Engineer: The binder covers a patch of loops, strands and helix edges on a Nudix hydrolase domain-containing protein.

The target is MLKERFAMQVAVHLFLVKDSQVLLLRRYNTGYEDGNYSVPAGHLDGNEEVKTAAIREAKEECGIDIDPASLEMVGVMHRLSTDERIDFFVATTEWRGEIINAEPNKCDELVWVDMDKLPPNVIPYVRQALLNFRRKEWFDSFGWERAIRVE

The starting minibinder is MSNLTQAEAEALYEKYSEVFSAIGKVQHEAKKNYSKEEAKKIIREYLKGLMEEYKDDPAMYEYLKWQYENQQ

The predicted pose of the binder on its target:
């Protein structure tokens, strides 16, 4: 009998950067974190390289085309919440087309925000990932503090 | 926006989650049912009401003001 291995979700997150600003999107009518800001993101679909997934999500959510060569891997987060997952973070300053809200039934606002002046309602792991990006900290274990207590 | 610490931002995030969600619902319904110019007016009036309601919470007030000014 073959032993089953632990499996977890893998997602990619895209930092679209212009000057000192990053593009945020506000979630709407998804049932998760509605009214709070995230970035373009999605799960890997399997047999899909991480930059390919980021490009696909950028097209689906923002309507833009990104050259893979312009994408830079800027972070990885091992995140514990209700489940355990790996989050990839990629960044670019170059794309073709105009950014639009391509999923208006799931997003009610796209906005450029100074990375030093994030609104209070950025989803916590996204806020931390943006801070890590600014600090050039490439790896983070997020949400594990409850499992490690110092007495 | 204001210079909130991460802890202060997370506290506001948890404290006002329903208000943040309600803003999204109003924005969506206005844009669905009205012209762009009328929806902008409706959303701005709603936000102005919230700014009055939360005028005693500077960080929330500054967020609402930013939303008011950022309407397209």

Analyst: Its first and third helices face that patch, which includes the target's Pro119 to Pro124 stretch. Every structure and outcome here is a computed prediction, not a measurement.

Engineer: The opening trial changes the binder's phenylalanine 20 to isoleucine and glutamine 27 to lysine. Phe20 touches the target's Gly35 and Asn121; Gln27 hydrogen-bonds to Arg26 and the Asp108 backbone. What is the impact?

Analyst: Predicted binding strength falls sharply, and the binder cannot be placed reliably. Lysine may repel Arg26, or isoleucine may fit poorly; the pair hides which.

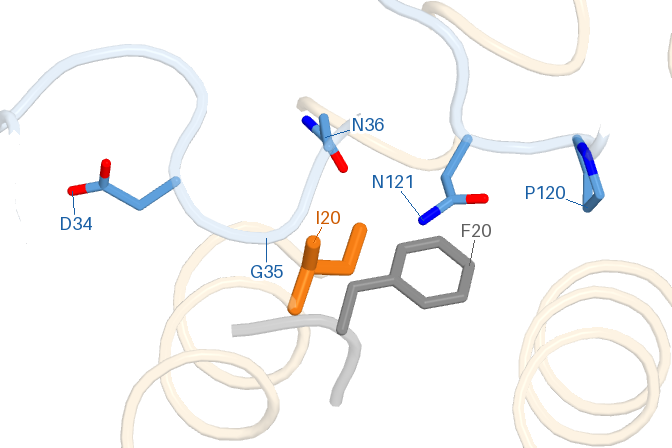
Phenylalanine 20 to isoleucine near the target's Gly35 and Asn121, with the old side chain gray, the new orange and target residues blue. Each close-up shows one of several predicted models, with close polar atoms joined by dashes; a bond that most other predictions lack is treated as absent in the text.

Engineer: Suppose the incumbent, our best design so far, takes glutamine 6 to arginine and glutamine 67 to methionine. Gln6 touches the target's Arg127; Gln67 hydrogen-bonds to Arg26, Tyr37 and Glu109. Which way does binding move?

Analyst: Far downward, most likely, with no trustworthy binding arrangement. Arginine could repel Arg127, and methionine cannot replace those hydrogen bonds. Either might be responsible.

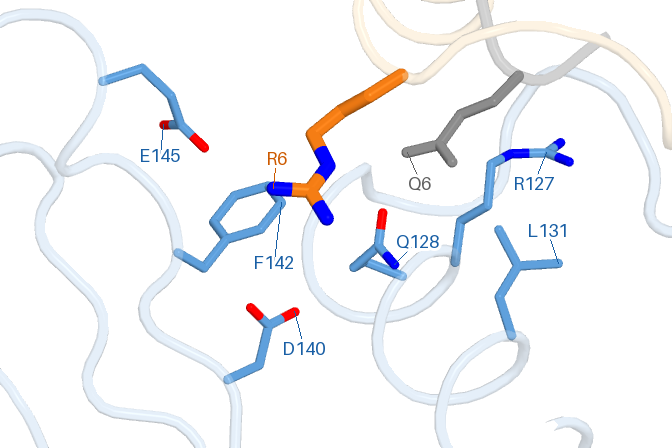
Glutamine 6 to arginine, overlaid on the earlier pose, near the target's Arg127 and Phe142.

Engineer: Do leucine 4 to phenylalanine and tyrosine 13 to histidine impair binding? Leu4 grazes the target's Pro120; Tyr13 hydrogen-bonds to Glu33 and touches Asn36, Asn121 and Pro124.

Analyst: Yes, predicted binding is impaired. Phe4 rests against Pro120, while His13 hydrogen-bonds to Glu33 and Asn36 but loses Asn121. The smaller ring may fill the site less well, though neither mutation is isolated.

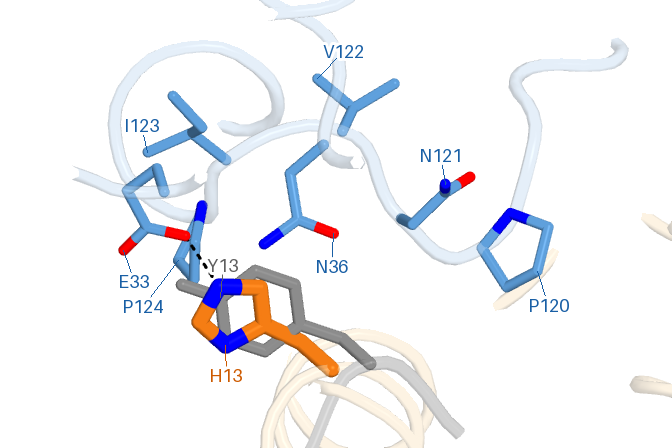
Tyrosine 13 to histidine among the target's Glu33, Asn36, Asn121 and Pro124.

Engineer: What is the effect of serine 21 to lysine? Ser21 only brushes the target's Asp34 and Gly35.

Analyst: Predicted binding strength increases, and this becomes the incumbent. Lys21 lies against Asp34, although the binder's Gln67 loses its bond to Glu109. A longer, positive side chain plausibly suits this acidic loop, even without a modelled salt bridge.

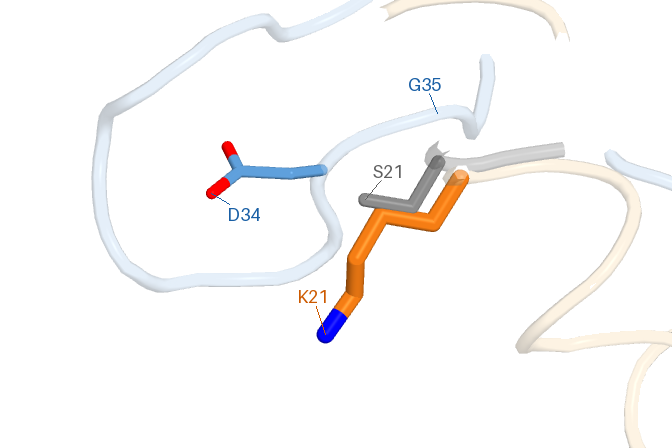
Serine 21 to lysine beside the target's Asp34 and Gly35.

Engineer: Where does binding go with tryptophan 66 to leucine? Trp66, on the third helix, sits against the target's Tyr37, Val111, Val113 and Pro119.

Analyst: Downward, in the prediction. Leu66 makes no lasting contact, and the neighboring Gln67 loses its bond to Tyr37. Leucine is hydrophobic but probably too small to span this nonpolar patch.

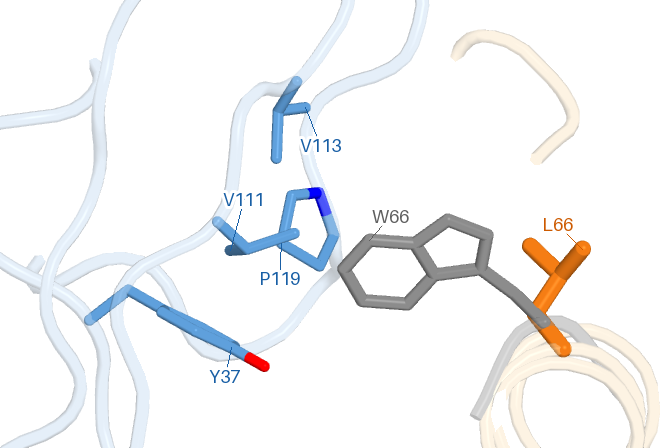
Tryptophan 66 to leucine by the target's Tyr37, Val111, Val113 and Pro119.

Engineer: Does isoleucine 23 to threonine hurt? Ile23 just reaches the target's Arg26.

Analyst: No, predicted binding is left intact, and the incumbent stays. Thr23 has no persistent contact, while the binder's Lys31 gains a hydrogen bond to the Asp108 backbone. Isoleucine apparently contributes little here.

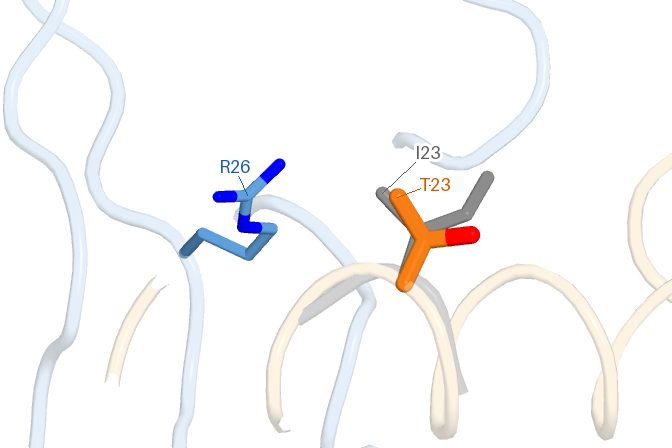
Isoleucine 23 to threonine near the target's Arg26.

Engineer: What does phenylalanine 20 to tyrosine do? In the incumbent, Phe20 leans on the target's Asn121.

Analyst: Predicted binding strength is essentially unaffected, so the mutation is not kept. Tyr20 touches Gly35 as well as Asn121, but its hydroxyl finds no partner. The shared ring probably does the work.

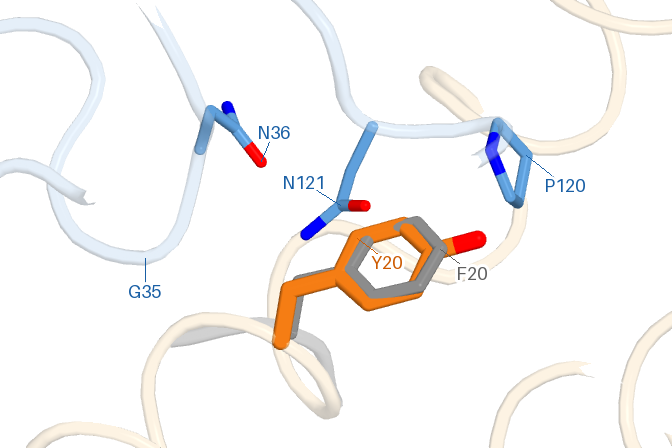
Phenylalanine 20 to tyrosine beside the target's Gly35 and Asn121.

Engineer: If the incumbent acquires glutamic acid 14 to phenylalanine, which way does binding move? Glu14 has no regular partner on the target.

Analyst: Probably nowhere; the prediction stays flat. Phe14 only skims the target's Arg146, presumably burying too little surface to matter.

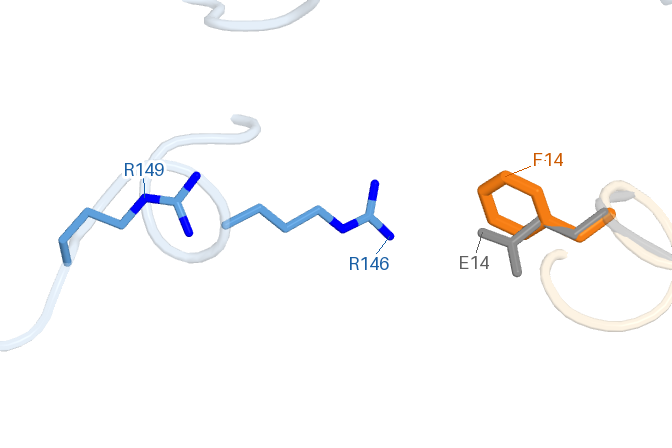
Glutamic acid 14 to phenylalanine near the target's Arg146 and Arg149.

Engineer: Does glutamic acid 14 to serine, at that same unengaged position, impair binding?

Analyst: No, modelled binding holds level. Ser14 stays clear of the target, while the binder's Tyr63 picks up Tyr37 and Gln67 regains Glu109. With acidic, aromatic and small residues comparable, this position seems peripheral. Glu14 stays.

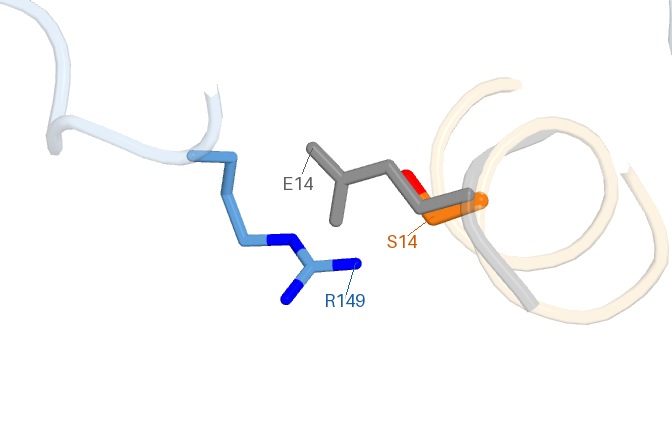
Glutamic acid 14 to serine near the target's Arg149.

Engineer: What is the impact of leucine 12 to alanine with phenylalanine 20 to tyrosine? Leu12 covers the target's Pro120, and Phe20 meets Asn121.

Analyst: Predicted binding strength decreases. Ala12 scarcely reaches Pro120, though Tyr20 touches both it and Asn121. Since Tyr20 alone is neutral, the likely cost is leucine's lost nonpolar contact with the proline.

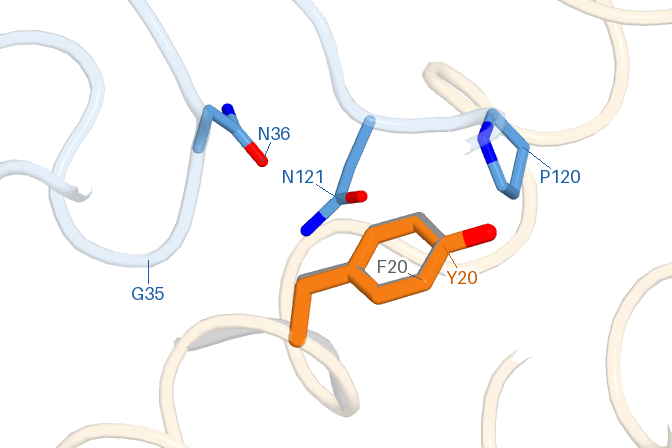
Phenylalanine 20 to tyrosine by the target's Pro120 and Asn121.

Engineer: Which direction follows from phenylalanine 20 to leucine and histidine 28 to lysine? Phe20 contacts the target's Asn121; the binder's His28 rests against and hydrogen-bonds to the target's Tyr28.

Analyst: Steeply downward, by prediction, and the binder finds no dependable placement. Both mutations remove a flat ring that lies against the target, and either loss could matter.

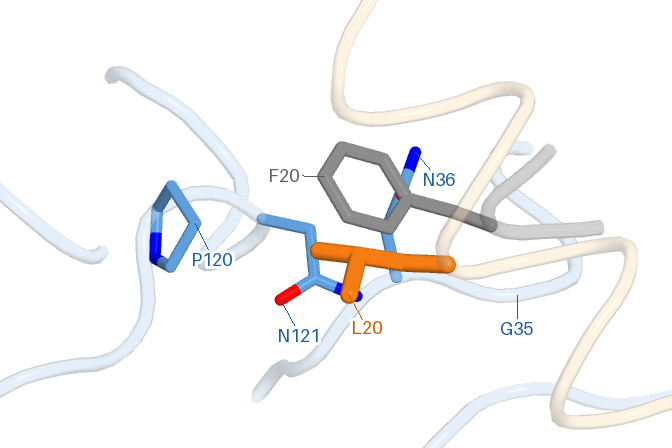
Phenylalanine 20 to leucine, overlaid on the earlier pose, near the target's Gly35 and Asn121.

Engineer: Do tyrosine 13 to valine and isoleucine 23 to methionine weaken binding? Tyr13 bonds to the target's Glu33 and touches Asn36 and Pro124; Ile23 grazes Arg26.

Analyst: Yes, predicted binding is badly impaired. Val13 reaches only Asn121, Met23 holds no contact, and the binder's Gln6, Lys21 and Trp66 also lose contacts. Since position 23 tolerates threonine, losing tyrosine's ring and hydroxyl is the likelier cause, though it is not isolated.

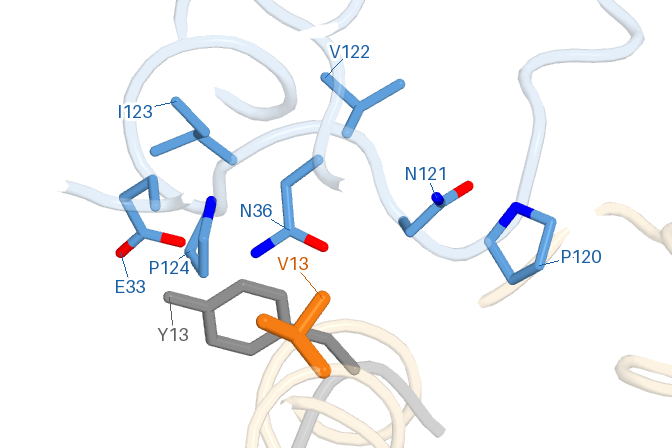
Tyrosine 13 to valine among the target's Glu33, Asn36, Asn121 and Pro124.

Engineer: How does alanine 9 to arginine affect binding? Ala9 sits against the target's Arg127.

Analyst: Predicted strength drops greatly. Arg9 puts its positive charge close to Arg127, and the binder's Leu4 and Gln6 lose contact with Pro120 and Arg127, respectively. Repulsion and bulk probably disturb a spot that suits a methyl group.

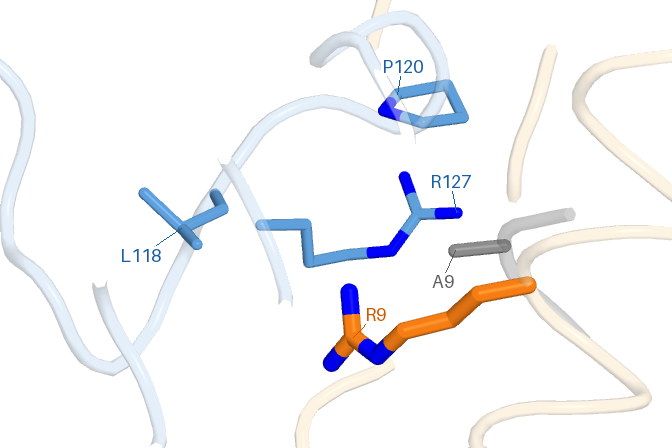
Alanine 9 to arginine beside the target's Pro120 and Arg127.

Engineer: Suppose we make leucine 4 to isoleucine and tyrosine 13 to serine. Leu4 now rests on the target's Pro120; Tyr13 engages Glu33, Asn36 and Pro124. Where does binding head?

Analyst: Far downward, most likely. Ile4 keeps Pro120, but Ser13 loses tyrosine's partners and only brushes that proline. Serine's hydroxyl is presumably too short in reach for Glu33, making it the stronger suspect.

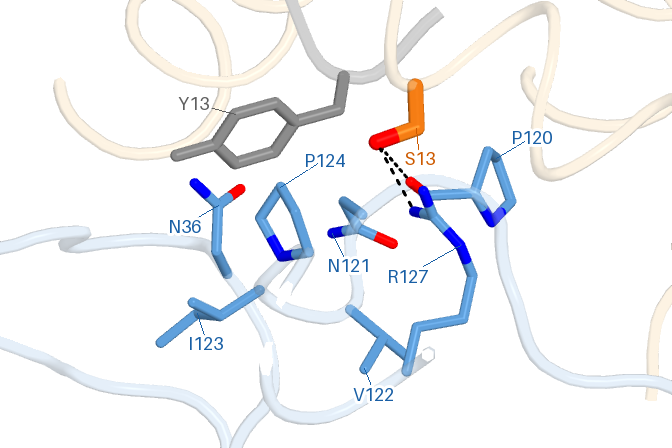
Tyrosine 13 to serine near the target's Asn36, Pro120 and Pro124.

Engineer: Do phenylalanine 20 to tyrosine and histidine 28 to arginine impair binding? Phe20 touches the target's Asn121, and His28 contacts and hydrogen-bonds to its Tyr28.

Analyst: No, they improve predicted binding, and both join Lys21 in the incumbent. Tyr20 keeps Asn121. Arg28 gives up the hydrogen bond but stays against Tyr28 and forms a salt bridge with Asp108. Tyr20 alone is neutral, so arginine probably supplies the gain. Its flat, charged tip can serve both an aromatic and an acidic neighbor. Charge alone may not suffice, given the earlier result with lysine, though Leu20 clouds that comparison.

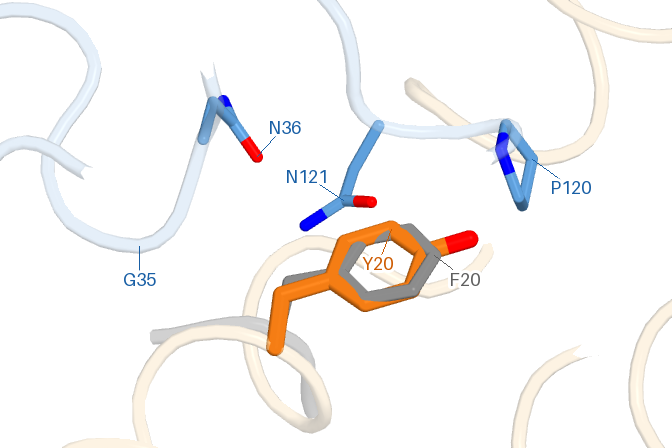
Phenylalanine 20 to tyrosine near the target's Asn36 and Asn121.

Engineer: What is the impact of glutamine 6 to leucine? In this incumbent, Gln6 hydrogen-bonds to the target's Pro124 backbone and touches Arg127.

Analyst: Predicted binding strength decreases steeply. Leu6 meets Phe142 instead, and the binder's Trp66 loses Pro119. Leucine's side chain cannot hydrogen-bond, which suggests that glutamine's amide helps position this end of the helix.

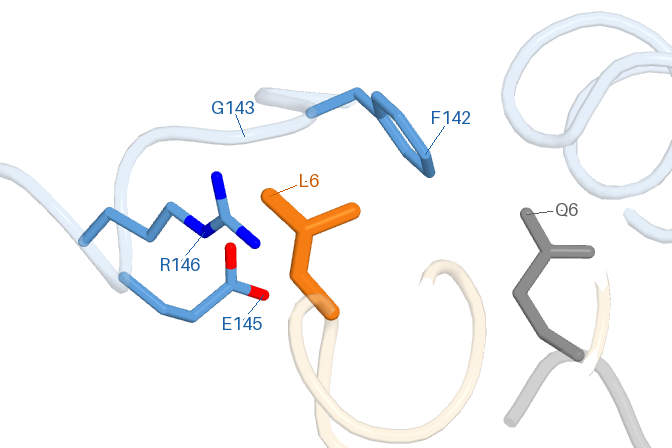
Glutamine 6 to leucine near the target's Phe142 and Arg146, with the old binder overlaid on the new pose.

Engineer: And which way with glutamine 6 to leucine plus glutamine 27 to glutamic acid? Gln6 has those same partners, and Gln27 hydrogen-bonds to the target's Arg26.

Analyst: Far downward, in the prediction. Leu6 touches Arg127 without the backbone bond, while Glu27 forms a salt bridge with Arg26. Leu6 alone is enough for a large loss, so the bridge does not rescue it, and Glu27's own value remains unknown.

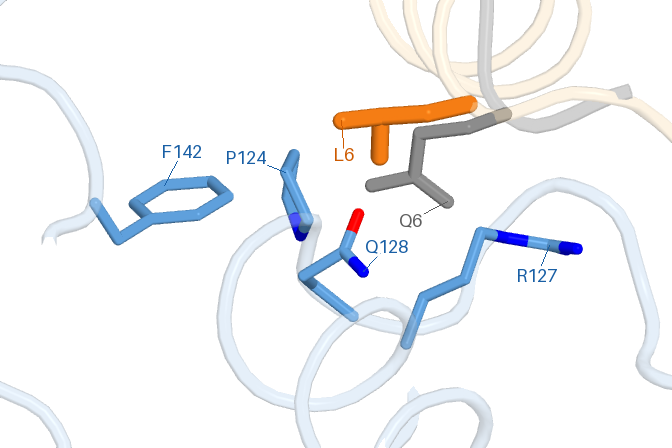
Glutamine 6 to leucine by the target's Pro124, Arg127 and Phe142.

Engineer: Do tyrosine 20 to phenylalanine and tryptophan 66 to tyrosine hurt? Tyr20 touches the target's Asn121; Trp66 spans Tyr37, Val111, Val113 and Pro119.

Analyst: Yes, predicted binding is severely impaired. Phe20 keeps Asn121, but Tyr66 has no stable contact, and Gln67 loses its bond to Tyr37. The two residues at position 20 look interchangeable earlier, so losing tryptophan's broad double ring is the probable cause, as with leucine.

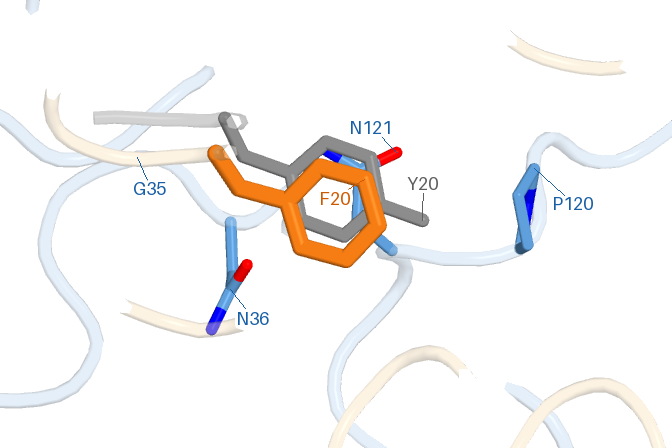
Tyrosine 20 to phenylalanine near the target's Gly35 and Asn121.

Engineer: Which design is best overall?

Analyst: The one carrying Tyr20, Lys21 and Arg28. It is predicted to bind far better than the start, with a confidently modelled interface.

Its sequence is MSNLTQAEAEALYEKYSEVYKAIGKVQREAKKNYSKEEAKKIIREYLKGLMEEYKDDPAMYEYLKWQYENQQ

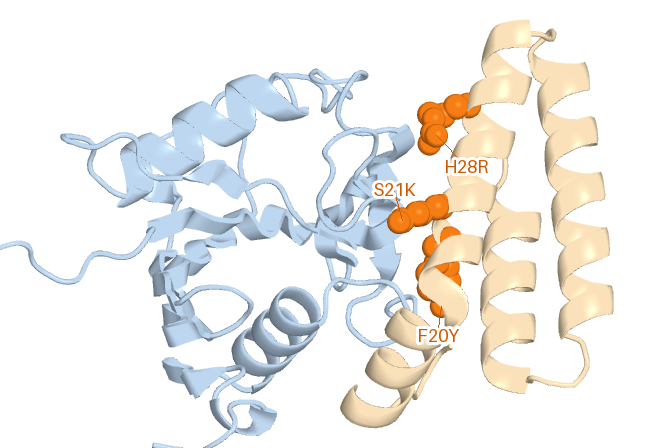
The final complex, with the target pale blue, the binder pale orange and side chains that differ from the start as orange spheres.

Engineer: So what does this target want from a binder?

Analyst: The predictions favor tryptophan at binder position 66 over the target's nonpolar Val111 and Val113 patch, leucine at 12 against Pro120, and tyrosine at 13 reaching Glu33, though Tyr13 is only ever changed in pairs. Position 20 accepts phenylalanine or tyrosine. They favor lysine at 21 beside Asp34, arginine at 28 pairing with Asp108, glutamine at 6 for the Pro124 backbone, and small alanine at 9 against Arg127.

The modelled interface also has the binder's Tyr63 against Pro119 to Asn121, Glu10 paired with Arg146, Gln27 bonded to Arg26 and Gln67 bonded to Tyr37, although no trial isolates their worth. Position 14 looks permissive, and 23 tolerates threonine. The predictions argue against positive bulk next to Arg127, leucine in place of Gln6, and smaller side chains at 12, 13 or 66.